Student: What is the target, and where does the binder sit?

Tutor: It is a phosphotransferase family protein from Actinomycetes. A nanobody is modelled against its tryptophan-rich loops and neighboring helices. All structures and binding effects here are computed, not measured.

Student: Here are the sequences, each numbered sequentially along its chain.

Target: MGEQAQPDRRRAGTQEQALPGGQVTSTVRVGDTVRRPVSRGFYGDPGFVRDLLLFLEQAGWAGAPRFLGSDQQGRQVLTFLDGHVAWDWTGGQPEAVSGDASLARAGELTKELHDLTAGTALAGESEVVCHNDLWPGNIVYRDLGQGLRPVAFIDWDLASPGERIHDVARLCWQYAGWWEGSDPAEVNRRSTVICDGYGLADRSGLVETVLWWQERCWRGIDRAAEAGDPAMAGLRASGAVEEIKAAYAWVERHREELH

Starting nanobody: EVQLVESGGGLVQPGGSLRLSCAASGFTIEYSYMYWVRQAPGKGLEWVSEIQPNSDSTKYPDSVKGRFTISRDNAKNTLYLQMNSLRPEDTAVYYCAKLPVLIGMPEYFYRGQGTLVTVSS

Predicted structure:
């Protein structure tokens, strides 16, 4: 009973766990932290992301992981955010993930990020700092008393200065279902829930911004894969470019019915 | 165009074994999360295995753990489900499934026509 406990040091090689969604980077979990390899080739600015996460921590915002430094392999060390993430398809997704309360809360959380960064040096000449990769797989959900709700965003590798509508449109595309097979009336309804949660007054650019994102994404994947990025080559091989192009065609066919 | 074609189902006695195959085209299974799901008569879809991209990592629900094994042959772009110690409650149509890369919603997945497995005396 009274023996002295030694600190329990985790061994790096025996305690690393692969995380779902590490397709872009080889992200692993080590205890209460996440280790992200730094990619300098084809997307993201790790120095900007570090400065952004430190700023968000100093602002007291709970919607992002904390930047803890670099490990001996040069990987970024971030806090692990415990909760449900939408890519864990085993057993299906909880209904709350697709429900209106979660859609609205994702919009609100995006507004919080944007309002904190508006007018800061991080935003530069742009309206705000954008996450640039908002979709359910980058949202952490927790049940704080009223069912699972978005509480944080992960995977900030693409964050940069931008316009408010950029993140809202990205979220609408990927959470409200702007793709082949969707009912345009339901897509509009879900997009309205997101936009209302954000408080987006002027929605007139929404369709064009979704189309802009879709083209930017597939061209970015193609370019990075052709330049030898193995994560982007894998993403292309999984069918991502064809999926995005099909979504683009769907949006164009339904232009007059959307928003 | 994503296509998935399941085969290998049939009638088998309790305690028997079957191996299901899924021929995939239009994408490379090595770089995709791949699943087997099943639908028993009068029931909803039930997940029975997952294999992760670029790894040997697999997951199973308790109902099949230790009896079912998901695997893939990347050269043939083919997914397999080895089913051992089959029970009557394993009777179902089995589907090979791929999640869309951009959609995290369960109702938006690619699957084939399915293959029927019947476990009975």
């Amino acid at each position: 009973m009274g023996e002295q406990a030694q600190p329990d040091r985790r061994r790096a090689g025996t305690q690393e766990q692969a995380l779902p969604g590490g397709q872009v980077t080889s992200t692993v979990r080590v205890g209460d932290t996440v280790r992200r390899p730094v990619s300098r080739g084809f997307y993201g600015d790790p120095g900007f992301v570090r400065d952004l996460l430190l700023f968000l921590e100093q602002a007291g915002w709970a919607g992002a992981p904390r930047f803890l430094g670099s490990d001996q392999q040069g990987r970024q060390v971030l806090t692990f955010l415990d909760g449900h993430v939408a890519w864990d398809w085993t057993g299906g997704q909880p209904e709350a993930v697709s429900g209106d309360a979660s859609l609205a809360r994702a919009g609100e959380l995006t507004k919080e990020l944007h309002d904190l960064t508006a007018g800061t040096a991080l935003a530069g000449e742009s309206e705000v700092v954008c996450h640039n990769d908002l979709w359910p797989g980058n949202i952490v959900y927790r049940d704080l008393g009223q069912g699972l709700r978005p509480v944080a965003f992960i995977d900030w590798d693409l964050a940069s200065p931008g316009e408010r509508i950029h993140d809202v449109a990205r979220l609408c595309w990927q959470y409200a279902g702007w793709w082949e097979g969707s009912d345009p009336a339901e897509v509009n309804r879900r997009s309205t829930v997101i936009c209302d949660g954000y408080g987006l007054a002027d929605r007139s650019g929404l369709v064009e911004t979704v189309l802009w994102w879709q083209e930017r994404c597939w061209r970015g994947i193609d370019r990075a894969a052709e330049a030898g990025d193995p994560a982007m080559a894998g993403l292309r091989a999984s069918g991502a470019v064809e999926e995005i192009k099909a979504a683009y065609a769907w949006v164009e066919r339904h232009r007059e019915e959307l928003h | 165009e994503v296509q998935l074609v399941e085969s290998g189902g049939g009638l088998v006695q309790p305690g028997g074994s079957l191996r299901l195959s899924c021929a995939a085209s239009g994408f490379t299974i090595e770089y995709s999360y791949m699943y087997w799901v099943r639908q028993a008569p009068g029931k909803g879809l039930e997940w029975v295995s997952e294999i992760q991209p670029n790894s040997d990592s697999t997951k199973y629900p308790d109902s099949v753990k230790g009896r079912f094994t998901i695997s893939r042959d990347n050269a043939k772009n083919t997914l397999y489900l080895q089913m051992n110690s089959l029970r009557p409650e394993d009777t179902a149509v089995y589907y090979c499934a791929k999640l869309p890369v951009l959609i995290g919603m369960p109702e938006y997945f690619y699957r084939g026509q399915g293959t029927l497995v019947t476990v009975s005396s």

What does Y31R do in CDR1?

Tutor: Tyr31 rests on target Gly234, Ala237 and Ser238. With arginine, predicted binding is weaker. No reliable pose emerges, but this patch may prefer a ring to a flexible, charged chain.

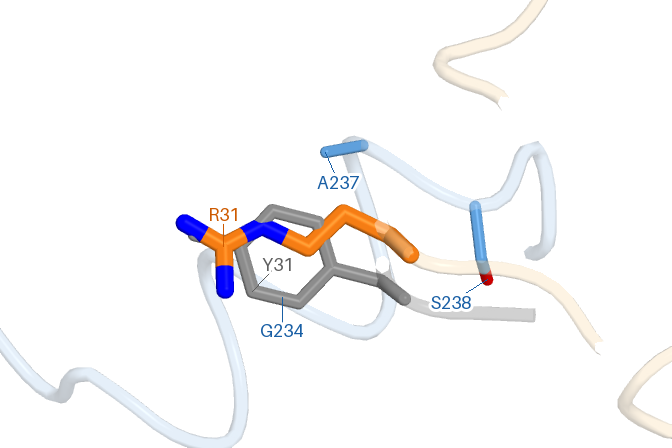
Y31R near target Gly234, Ala237 and Ser238, with the old side chain gray, the new one orange and target residues blue. Dashes in these pictures mark polar contacts in a single prediction; some don't hold up in repeat predictions, and the text doesn't count them.

Student: And S32R/A97V?

Tutor: Ser32 in CDR1 grazes target Ser238, and Ala97 in CDR3 meets target Trp89. This mutant is predicted to bind far more weakly. Its placement is uncertain, and either larger side chain might cause crowding.

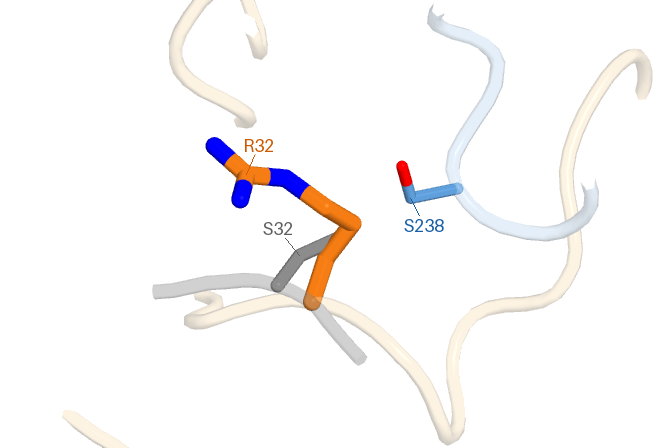
S32R beside target Ser238.

Student: What about Y31F/P100R?

Tutor: Tyr31 covers that same helical patch, while Pro100 in CDR3 brushes target Glu243. Predicted binding is about unchanged. Phe31 keeps the tyrosine's contacts, suggesting the hydroxyl is dispensable, and Arg100 only skims target Trp179, Glu180 and Glu243.

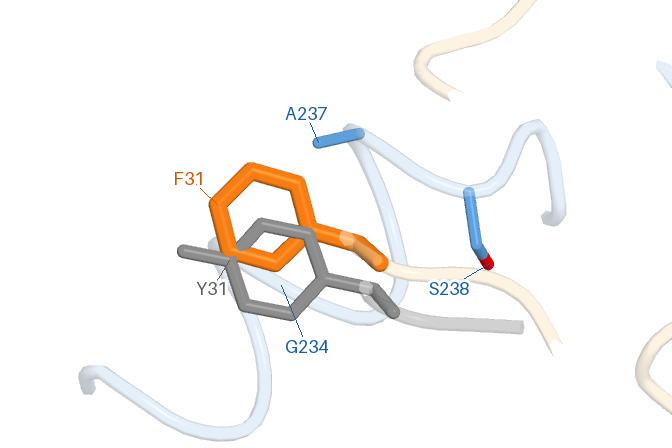
Y31F with target Gly234, Ala237 and Ser238.

Student: How does K59T fare in CDR2?

Tutor: Lys59 forms a salt bridge with target Asp88 and a hydrogen bond with target Thr90. The replacement makes predicted binding weaker. The pose is unresolved, but a short, neutral threonine cannot supply that charge pair, which probably matters.

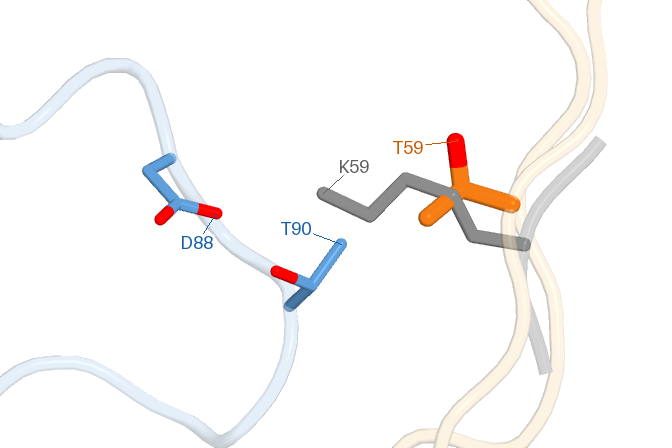
K59T near target Asp88 and Thr90.

Student: And L99E in CDR3?

Tutor: Leu99 lies against target Trp89. The mutant is predicted to bind more weakly. There is no dependable structure, though a negative charge may be unwelcome near that ring and target Asp88.

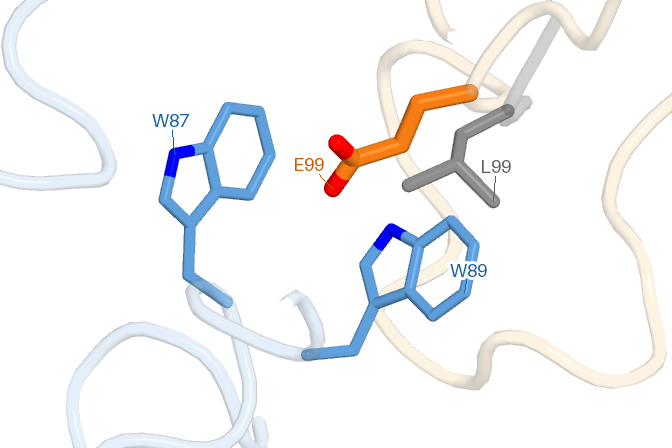
L99E beside target Trp87 and Trp89.

Student: What happens with S32A?

Tutor: Ser32 has only its glancing contact with target Ser238. Predicted binding is stronger, so this mutant becomes the current lead. Ala32 has no lasting target contact, but binder Pro106 gains a backbone hydrogen bond to target Trp89. The benefit may be indirect, through loop positioning.

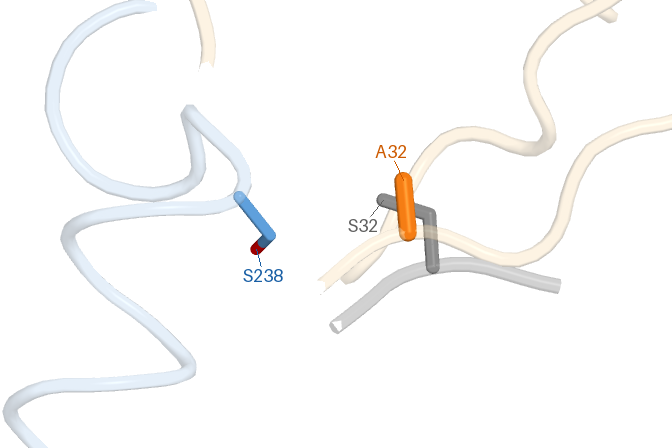
S32A near target Ser238.

Student: And adding I103T in CDR3?

Tutor: In the current lead, Ile103 just reaches target Gln174. The mutant is predicted to bind more tightly, and the replacement is kept. Thr103 settles against target Trp179, and binder Tyr35 gains a hydrogen bond to target Trp89 as Pro106 loses its own. A smaller side chain may seat the loop better.

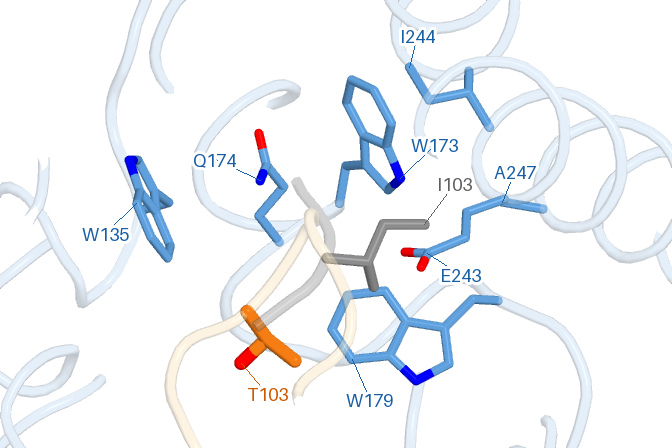
I103T among target Trp173, Gln174, Trp179 and Glu243.

Student: What does G104F/M105D do?

Tutor: In CDR3, Gly104 skims target Ala86, Trp87, Gln93 and Trp135, while Met105 leans on target Pro136. Predicted binding is weaker than for the current lead. Phe104 contacts target Ala86, Gln93, Trp135 and Pro136, but Asp105 finds no steady partner, and binder Tyr35 loses its hydrogen bond. Trading a hydrophobic contact for a charge may outweigh whatever the ring adds.

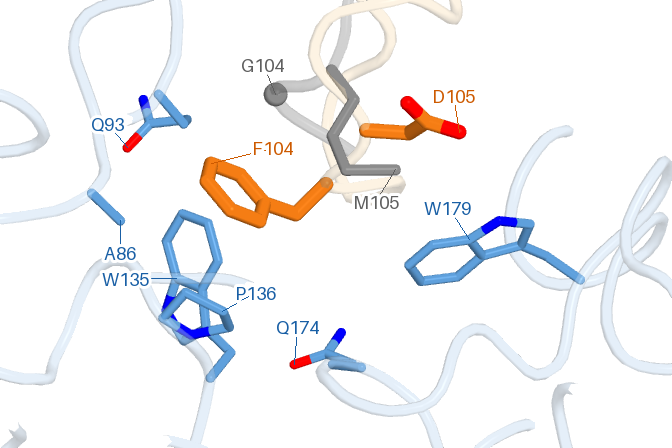
G104F/M105D near target Ala86, Gln93, Trp135 and Pro136, with the old binder laid onto the new pose.

Student: And G104F alone?

Tutor: Gly104 starts with the same faint contacts. This time predicted binding is far stronger, and G104F joins the current lead. The ring nestles against target Ala86, Trp87, Trp135 and Gly137, probably filling space that glycine leaves empty. Binder Tyr108 also gains a hydrogen bond to target Ser182. The comparison points to M105D as the liability in the pair.

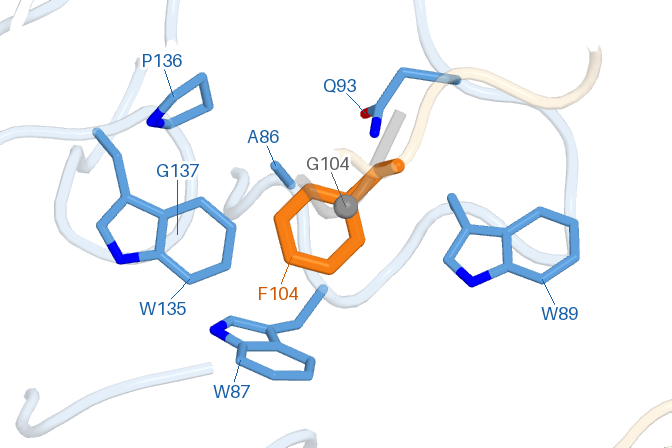
G104F among target Ala86, Trp87, Trp135 and Gly137.

Student: How about Y35R in CDR1?

Tutor: Tyr35 touches target Trp89 and Thr90, hydrogen-bonding to the former. The mutant is predicted to bind much more weakly. Arg35 still contacts that tryptophan and bonds to its backbone, but binder Leu102 loses target Trp173 and Trp179. The tyrosine ring may help position CDR3.

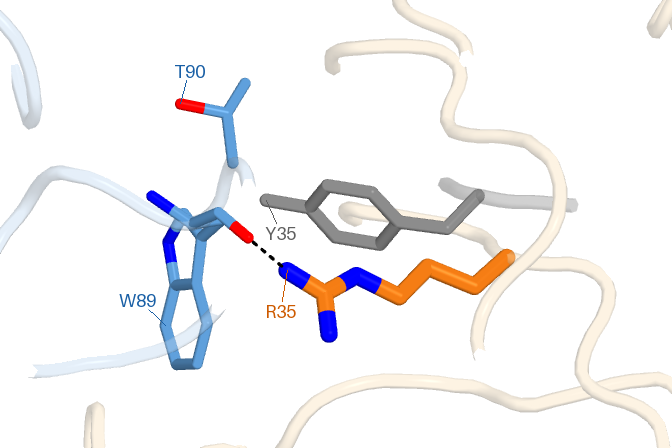
Y35R beside target Trp89 and Thr90.

Student: And Y35P/Y110N?

Tutor: Tyr35 has those same contacts, and Tyr110 in CDR3 lightly brushes target Glu243. Together the replacements give far weaker predicted binding. Neither new residue holds onto the target, and binder Tyr108 loses its hydrogen bond. Proline may also distort the strand, though the two effects cannot be separated.

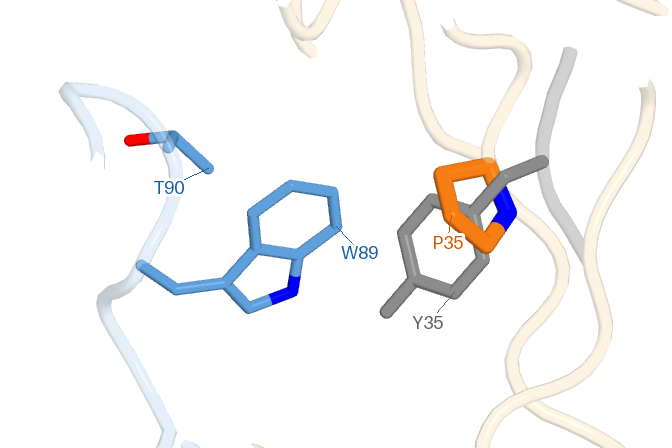
Y35P near target Trp89 and Thr90.

Student: What of T28D in CDR1?

Tutor: Thr28 sits against target Ala237, with a hydrogen bond between their backbones. Predicted binding is essentially the same, so Thr28 stays. Aspartate preserves both interactions, presumably because they depend little on the side chain.

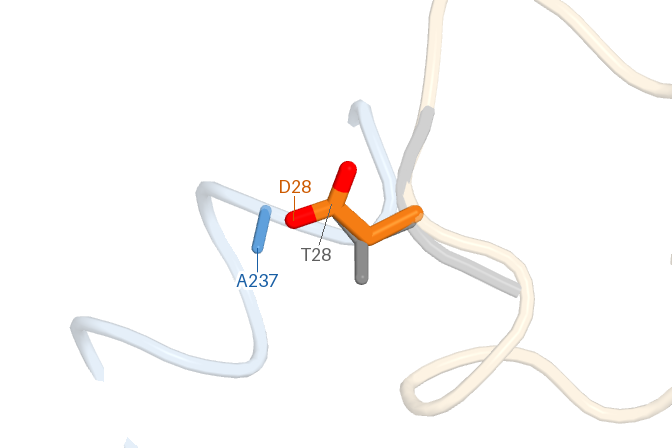
T28D beside target Ala237.

Student: What comes of Y33F/L99K?

Tutor: Tyr33 in CDR1 rests on target Trp87, and Leu99 now only grazes target Trp87 and Trp89. This mutant is predicted to bind more tightly, and both replacements enter the current lead. Phe33 reaches target Val24 as well as Trp87, while Lys99 has no persistent contact. Binder Lys59 gains a hydrogen bond to the backbone of target Trp89, although Tyr35 loses its bond to that residue. Phenylalanine may suit the nonpolar patch, and lysine the acidic surroundings, but neither can be credited alone.

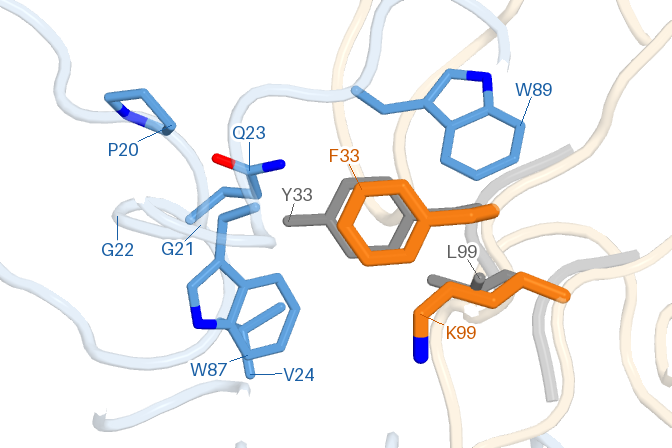
Y33F/L99K near target Val24, Trp87 and Trp89.

Student: And F33I?

Tutor: Phe33 spans target Val24 and Trp87. With isoleucine, predicted binding is weaker. Ile33 scarcely reaches the tryptophan, and binder Lys59 loses its salt bridge and hydrogen bond. A branched chain probably lacks the ring's reach and flat face.

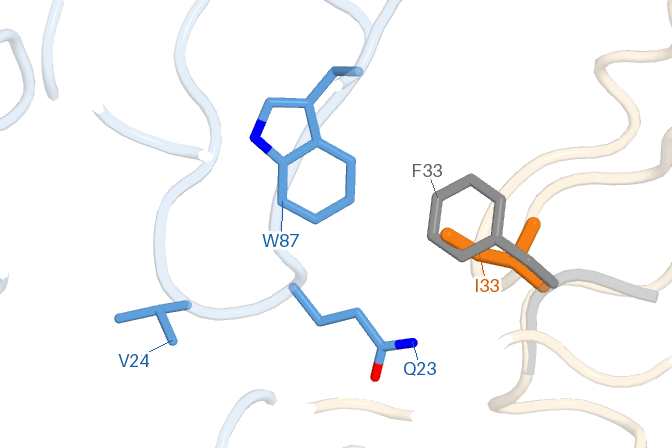
F33I with target Gln23, Val24 and Trp87.

Student: How does Y31H/L102H compare?

Tutor: Tyr31 lies on its helical patch. Leu102 in CDR3 contacts target Trp173, Trp179 and Glu243, with backbone hydrogen bonds to target Gln174 and Glu243. Predicted binding is much weaker. His31 retains the tyrosine's contacts, whereas His102 keeps only target Trp179. That suggests a polar ring fits poorly at 102, although Y31H may contribute.

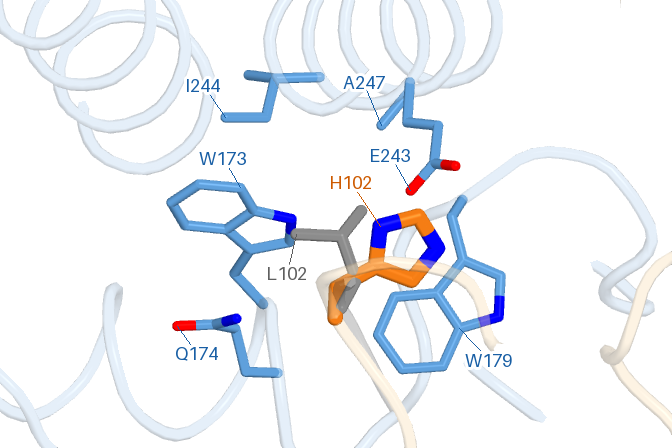
L102H among target Trp173, Gln174, Trp179 and Glu243.

Student: What about Y108E in CDR3?

Tutor: Tyr108 lies on target Trp179 and hydrogen-bonds to target Ser182. The mutant is predicted to bind far more weakly. Glu108 touches and hydrogen-bonds to the tryptophan, but binder Phe33, Trp47 and Lys59 lose contacts. Removing an aromatic face and adding negative charge near target Glu180 may both be costly.

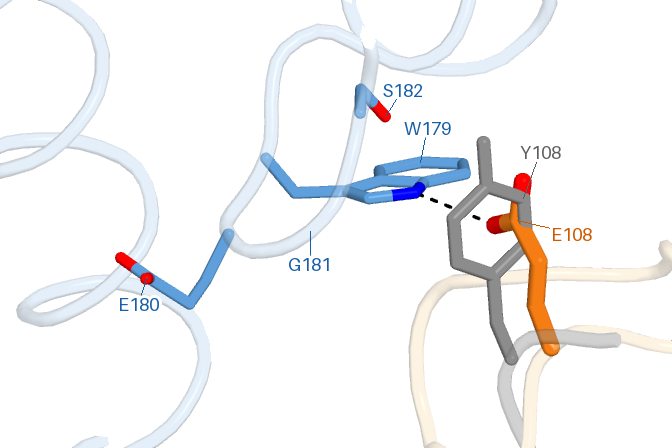
Y108E near target Trp179, Glu180 and Ser182.

Student: And F109W next door?

Tutor: Phe109 presses against target Trp89. Predicted binding is weaker with tryptophan. Trp109 meets the same partner, so the contacts do not explain the difference.

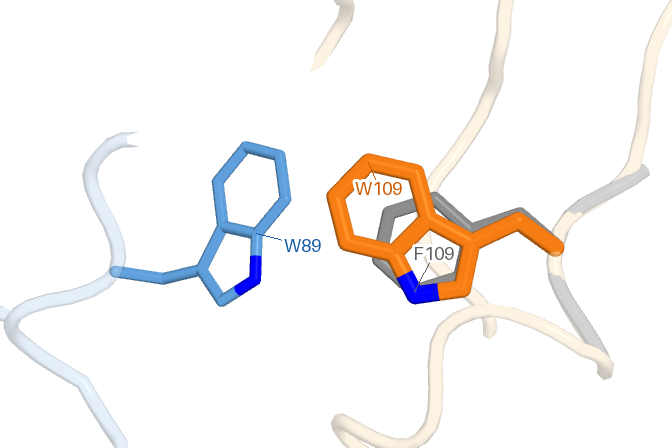
F109W beside target Trp89.

Student: Which design comes out best overall?

Tutor: The one carrying S32A/Y33F/L99K/I103T/G104F. It is predicted to bind far more tightly than the start, with a confidently modelled interface.

Its sequence: EVQLVESGGGLVQPGGSLRLSCAASGFTIEYAFMYWVRQAPGKGLEWVSEIQPNSDSTKYPDSVKGRFTISRDNAKNTLYLQMNSLRPEDTAVYYCAKKPVLTFMPEYFYRGQGTLVTVSS

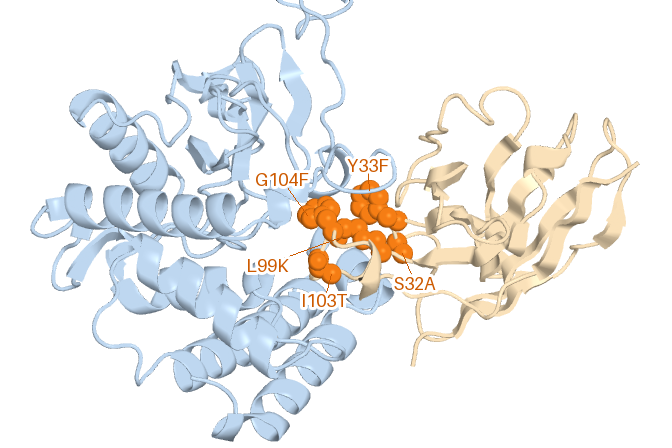
The whole final complex, with the target pale blue, the binder pale orange and side chains that differ from the start as orange spheres.

Student: So what does this target want from a binder?

Tutor: The predictions favor aromatic and nonpolar side chains against its tryptophans. In CDR3, that means Phe104 beside target Trp87 and Trp135, Leu102 against target Trp173 and Trp179, and Tyr108 with a compact Thr103 on target Trp179. Binder Tyr35, Phe109 and framework Trp47 surround target Trp89, while binder Phe33 covers target Val24 and Trp87.

They also favor a ring at binder position 31 against the helix, a small alanine at 32, and lysine at 59 to pair with target Asp88. They argue against arginine at 31 or 35, acidic residues at 99, 105 or 108, isoleucine at 33 and tryptophan at 109. Less certainly, since these come from paired replacements, they disfavor extra bulk at 32 or 97, proline at 35 and histidine at 102.